Client: How does the starting design sit? It is a 63-residue minibinder against a bacterial DUF3052 domain-containing protein.

Target: MSDTLRDKLGIKAGMRLYWHDMPAAIKAELEDVDEVTTIVHDPELANFFHYFVTTKHQVQLLAEKFQHLKGPHQILWVSWPHNTAKIHSDITEQDLRDALLPIGLVDTKSCSISDTYSGLKFIWRKGV

Starting binder: GDDEPNFFTQGSFDDYVETIMKRMPDKDFGRALYRLVKAKVEDPEEAINLYLELYEKRMGPLQ

The two are predicted to dock like this:
């Protein structure tokens, strides 16, 4: 018996959640989170973020945008296709670190999000 | 001040240590550091940051 996706992601009551390009199947697994959280459509209102990316260019754009969203206690999940997925992608886990560690993030958890997507969790390092 | 809720848990710190130790050549250092920080710092976010600071002093910048 595996943990639910909500538990894997660390979603907690009271969070303000922002989804970027989240696939419908994954949104369906998270359908019940809005009972205790708020899904927001403006990322400046969020303290929990989950971005889906398939290209290195999208990772670069994420890094550029997210450094301007910095706030306290934020959690950023970034997901990209598994090697075995039927989605063309040029991203590796290290490509995420190469783009995101320089802006002041640090990865704190790696896991499978679904049969199709891997995920890597980031937080802001203190004093950046 | 900081009026945002802090949602980090001890699980957050444990996950972080497991993540960084995958890339750490000195596992004994990693485990000793975990025990030291866990014993001294109750707040998980502070624990992650202290661990990172001490790790980088020994090992150089995180890659």
């Amino acid at each position: 018996m595996s943990d639910t996706l909500r538990d894997k992601l660390g979603i907690k009551a009271g969070m303000r959640l922002y989804w970027h390009d989240m696939p419908a199947a994954i949104k369906a697994e998270l359908e019940d989170v809005d009972e205790v959280t708020t899904i927001v459509h403006d990322p400046e209102l969020a303290n929990f973020f989950h971005y889906f990316v398939t290209t290195k260019h999208q990772v670069q754009l994420l890094a550029e945008k997210f450094q301007h969203l910095k706030g306290p206690h934020q959690i950023l999940w970034v997901s990209w296709p598994h090697n075995t997925a039927k989605i063309h992608s040029d991203i590796t886990e290290q490509d995420l670190r190469d783009a995101l560690l320089p802006i002041g993030l640090v990865d704190t958890k790696s896991c499978s999000i679904s049969d199709t997507y891997s995920g890597l969790k980031f937080i802001w390092r203190k004093g950046v | 001040g900081d009026d945002e809720p802090n949602f980090f848990t001890q699980g957050s710190f444990d996950d972080y240590v497991e993540t960084i130790m995958k890339r750490m050549p000195d596992k004994d250092f990693g485990r000793a550091l975990y025990r030291l920080v866990k014993a001294k710092v109750e707040d998980p976010e502070e624990a992650i940051n202290l661990y990172l600071e001490l790790y980088e002093k020994r090992m150089g910048p995180l890659q």

Consultant: Its opening loop lies along target K12 to R16, P72 and H73. Helix 1 meets the target strand at D107 to K109, and helix 3 covers target I123 to K126. Every structure and change in binding here is computed, not measured.

Client: Take E4Y/N49D/L62F. Binder E4 pairs with target R16, N49 hydrogen-bonds to the backbone of target K126, and L62 rests on target L101 and V106. Does binding survive intact?

Consultant: No, it is predicted to weaken sharply, with no reliable docking to inspect. Losing the R16 salt bridge or crowding the leucine's site could contribute.

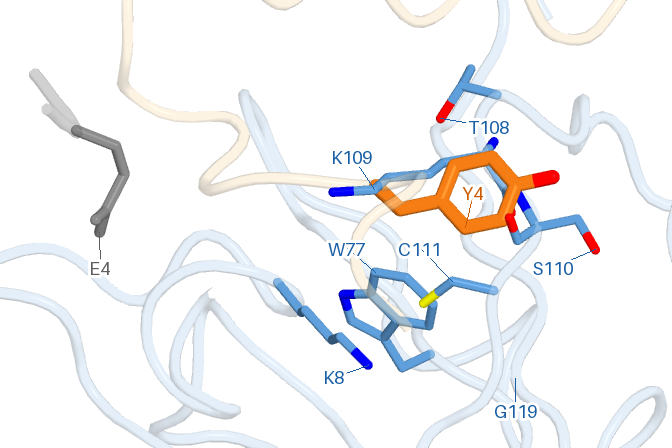
E4Y overlaid on the baseline pose near target W77, T108 and K109, with the old side chain gray, the new orange and target residues blue. Throughout, dashed lines are the polar contacts of just the one model drawn; some don't hold up in repeat predictions, and the text doesn't count them.

Client: In E4Q/F8W/E56P, the glutamates pair with target R16 and R125, and F8 contacts target H73, I75 and I123. What happens to binding?

Consultant: It likely falls steeply, and the placement becomes uncertain. Two salt bridges become impossible, and proline may distort helix 3.

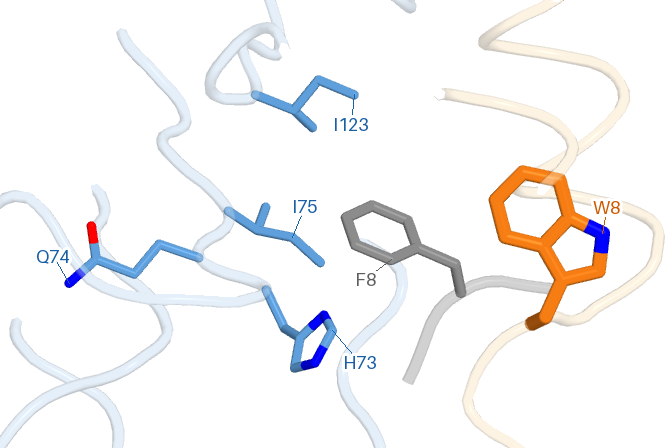
F8W overlaid on the baseline pose, with target H73, I75 and I123.

Client: Does F8M/Y16L/I48V leave affinity intact? F8 and I48 share target I123, while Y16 lies against target T108, their backbones hydrogen-bonded.

Consultant: No, predicted affinity drops heavily, without a dependable pose. Removing two rings and shortening an isoleucine plausibly leaves the nonpolar surfaces poorly filled.

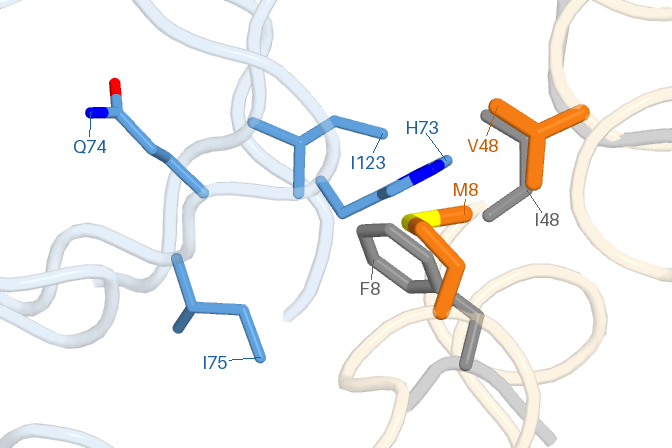
F8M/I48V overlaid on the baseline pose, with target H73, I75 and I123.

Client: Neither original residue in I20M/V41E steadily touches the target. Does binding survive this pair?

Consultant: No, the modelled loss is large and the docking unresolved. Interface contacts don't explain it; perhaps these nonpolar residues support the binder's own fold.

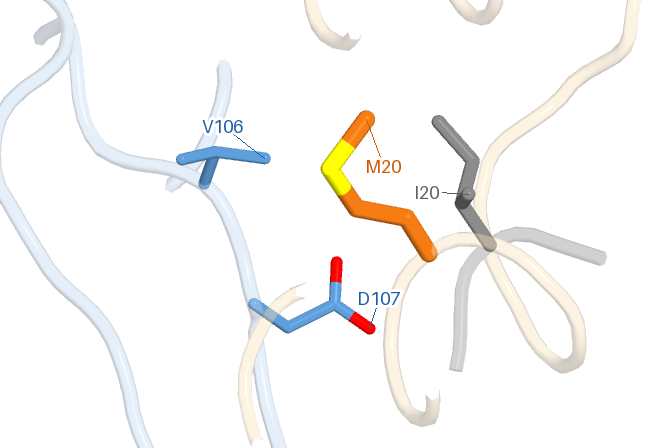
I20M overlaid on the baseline pose, with target V106 and D107.

Client: What happens with P5T/L52A/E56N? P5 only grazes target H73, while L52 leans on target R125 and E56 pairs with it.

Consultant: Binding likely goes far down, and no clear pose emerges. R125 would lose both a nonpolar neighbor and its countercharge, a possible cause.

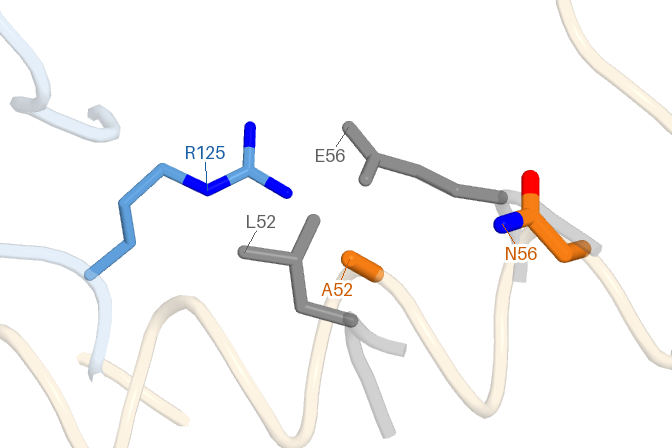
L52A/E56N overlaid on the baseline pose, with target R125.

Client: E4L/D15H/L62I alters the partners of target R16, K109 and the L101/V106 patch, respectively. Is affinity intact?

Consultant: No, computed affinity drops greatly, leaving the arrangement in doubt. Removing two acids that face basic residues seems a likely reason.

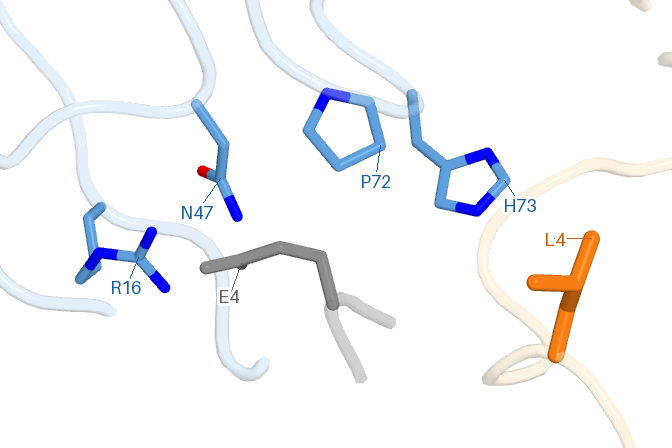
E4L overlaid on the baseline pose, with target R16, P72 and H73.

Client: Does binding survive E45D/E56A/L62I? E45 hydrogen-bonds to target H73, E56 pairs with target R125, and L62 covers target L101 and V106.

Consultant: No, it is expected to weaken severely, with no trustworthy placement. Aspartate may fall short of H73, alanine cannot form a salt bridge, and isoleucine branches differently from leucine.

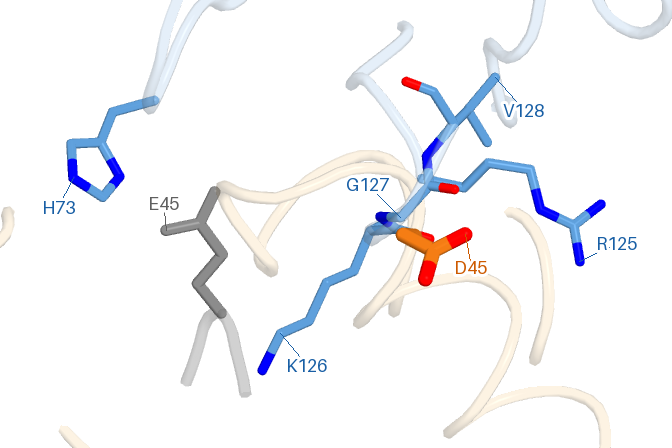
E45D overlaid on the baseline pose, with target H73, R125 and K126.

Client: In D2E/T9D/N49Y, D2 touches target P72 and H73, T9 has no lasting contact, and N49 bonds to the backbone of target K126. What happens to binding?

Consultant: It likely goes up greatly, and this mutant becomes the baseline. D9 forms a salt bridge with target K12, and Y49 lies against K126 without the old hydrogen bond. E2 has no steady contact, and binder L62 leaves target L101. The new charge pair and a ring against lysine's hydrocarbon stem may outweigh those losses, though their effects can't be separated.

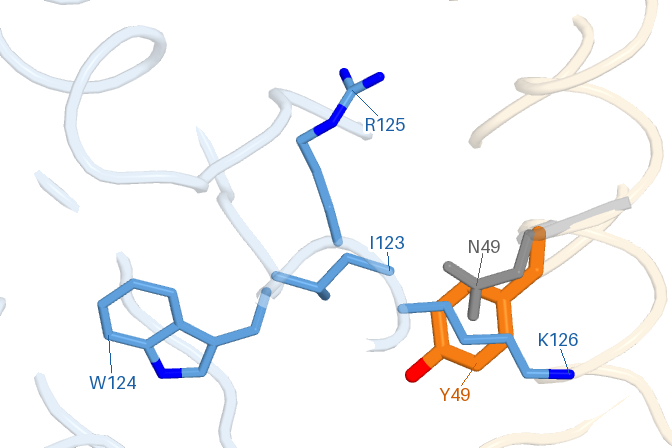
N49Y with target I123, W124, R125 and K126.

Client: Does P5Q/Y16N/Y49E leave that baseline's affinity intact? P5 brushes target N47 and H73, Y16 meets target T108, and Y49 meets target K126.

Consultant: No, predicted affinity plunges, and the docking is unreliable. Two packing rings give way to smaller polar groups, and an acid beside K126 apparently doesn't compensate.

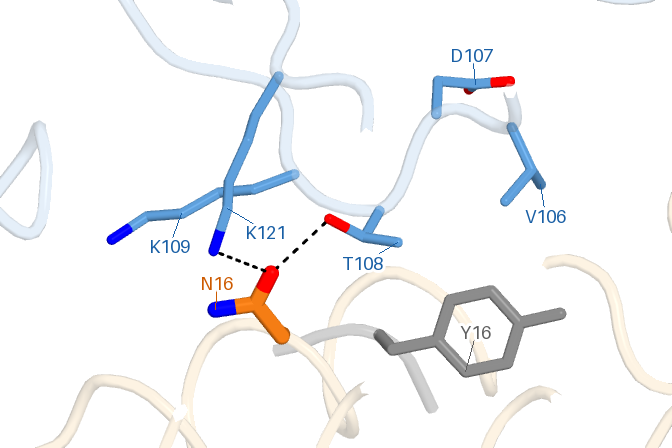
Y16N with target D107, T108 and K109.

Client: Consider F7Y/D28E/L54F. F7 rests on target K12, G14 and M15; the other two make no steady contact. Does binding survive intact?

Consultant: Yes, and it is predicted to improve, giving a new baseline. Y7 keeps those contacts and adds a hydrogen bond to the G14 backbone, while binder L62 regains target L101. E28 and F54 stay off the interface. The added hydroxyl is a plausible explanation, but it isn't tested alone.

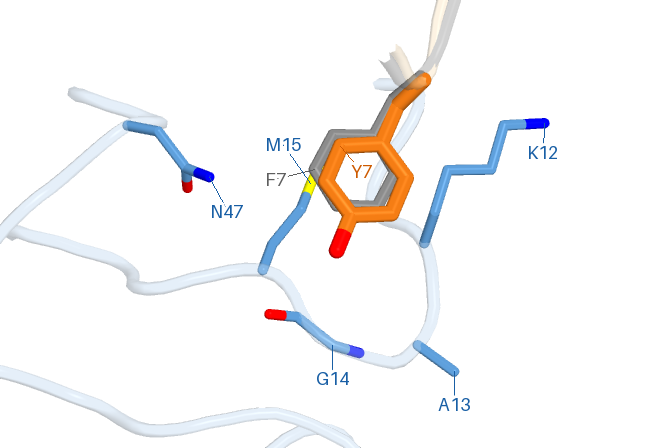
F7Y with target K12, G14 and M15.

Client: What happens with N6H/R23K/L62A? N6 touches target H73, R23 pairs with target D107 near the like-charged R97, and L62 sits on target L101 and V106.

Consultant: Binding likely declines steeply, with no convincing pose. Lysine may not reproduce arginine's pairing geometry, and alanine would cover little of the nonpolar patch.

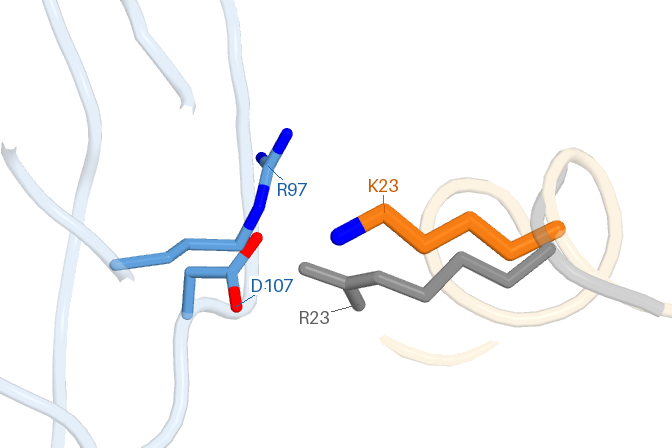
R23K overlaid on the baseline pose, with target R97 and D107.

Client: Does E45D/E46D leave affinity intact? E45 bonds to target H73, and in this baseline E46 pairs with target K126.

Consultant: No, modelled affinity drops sharply and the placement is uncertain. Both charges remain, so the likelier causes are shorter reach or aspartate's poorer fit in a helix.

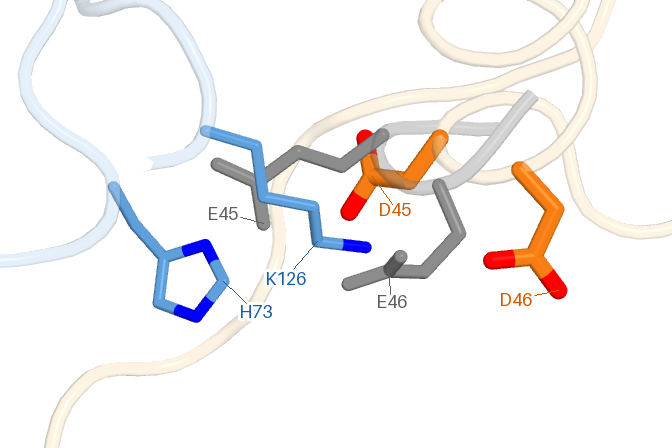
E45D/E46D with target H73 and K126.

Client: In N6P/F8W, both original residues touch target H73, and F8 also reaches target I123. Does binding survive?

Consultant: No, a large loss is predicted, without a settled docking. Proline may bend the loop unfavorably, or tryptophan may be too bulky, which would also fit the earlier mutant containing F8W.

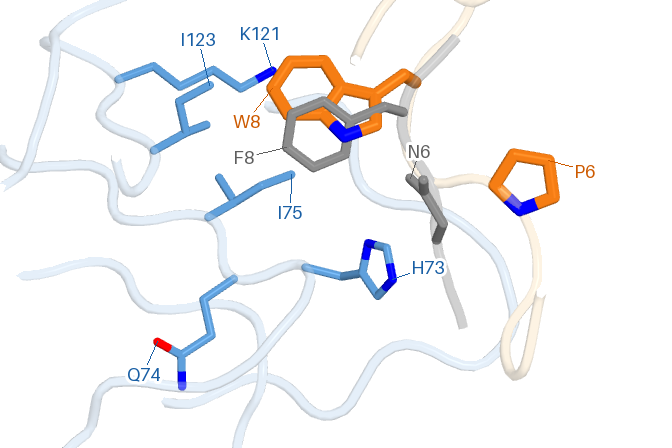
N6P/F8W with target H73, I75 and I123.

Client: What happens with N6D/E46Y/E56K? The original residues meet target H73, K126 and R125, respectively.

Consultant: Binding likely goes far down, and the pose is doubtful. Both acids facing this basic stretch disappear, and the new lysine may repel R125.

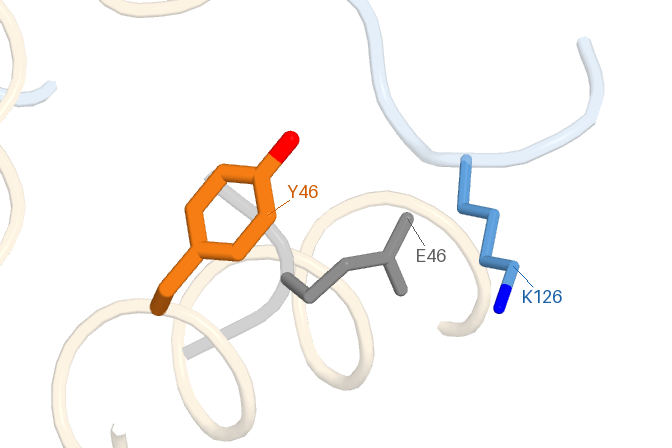
E46Y overlaid on the baseline pose, with target K126.

Client: Does Y16F/M59Y leave affinity intact? Y16 lies against target T108 with a backbone hydrogen bond, and M59 has no steady target contact.

Consultant: Predicted affinity actually increases, so this becomes the baseline. F16 keeps both interactions with T108, and Y59 stays off the interface. The hydroxyl at 16 looks dispensable, and the leucine and asparagine mutants hint that the ring matters. The contacts don't explain the gain itself.

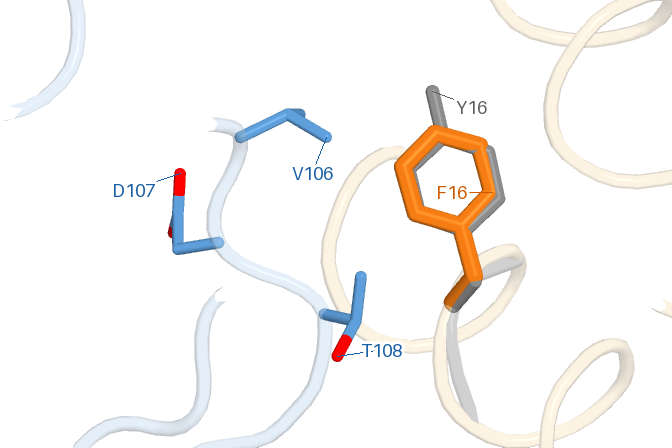
Y16F with target V106, D107 and T108.

Client: In R23A/E46D/E56Q, the original residues form salt bridges with target D107, K126 and R125. Does binding survive intact?

Consultant: No, it is expected to weaken greatly, with no credible pose. Alanine would end the repulsion from target R97, but losing two charge pairs and shortening an acid probably costs more.

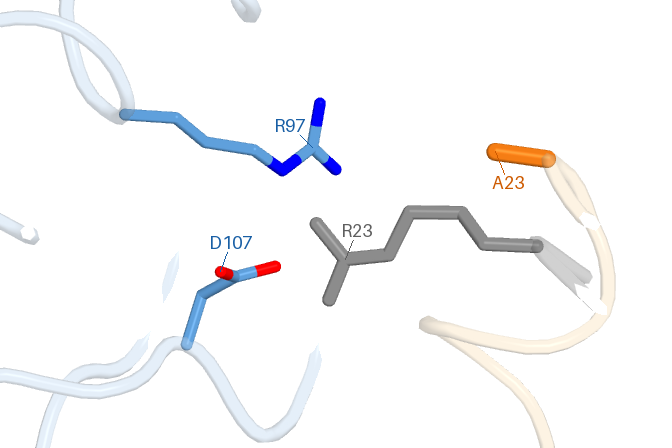
R23A overlaid on the baseline pose, with target R97 and D107.

Client: Which design comes out best overall?

Consultant: The one carrying D2E/F7Y/T9D/Y16F/D28E/N49Y/L54F/M59Y. It is predicted to bind far better than the start, with a confidently modelled interface.

Its sequence: GEDEPNYFDQGSFDDFVETIMKRMPDKEFGRALYRLVKAKVEDPEEAIYLYLEFYEKRYGPLQ

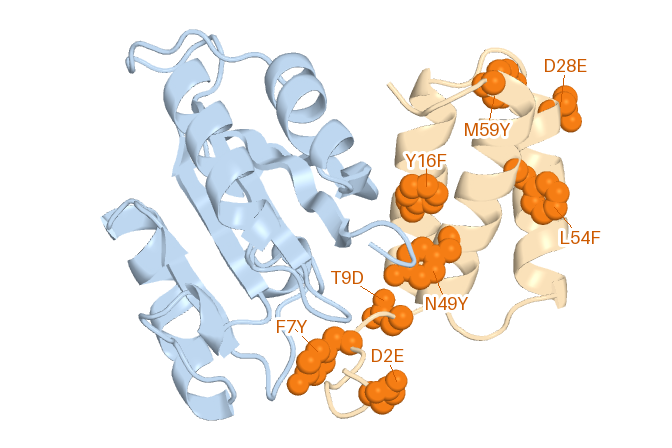
The final complex, with the target pale blue, the binder pale orange and side chains that differ from the start as orange spheres.

Client: So what does this target want from a binder?

Consultant: Every mutant combines substitutions, so single-position preferences are inferences. The predictions favor acids facing the target's basic residues: binder E4 with R16, D9 with K12, D15 with K109, E46 with K126 and E56 with R125. Binder R23 complements target D107, and E45 reaches target H73.

They also favor rings: binder Y7 by target G14, F8 on H73 and I123, F16 on T108, and Y49 along R125 and K126. Binder I48, L52 and L62 add nonpolar cover over target I123, V106 and L101, while N6 touches target H73 and T19 bonds to the target's T108 backbone.

They argue against neutralizing or reversing the paired charges, shortening the glutamates at 45 and 46, putting an acid at 49, losing the ring at 16, or replacing F8 or L62. Even away from the interface, changing binder I20 and V41 together is predicted to cost dearly.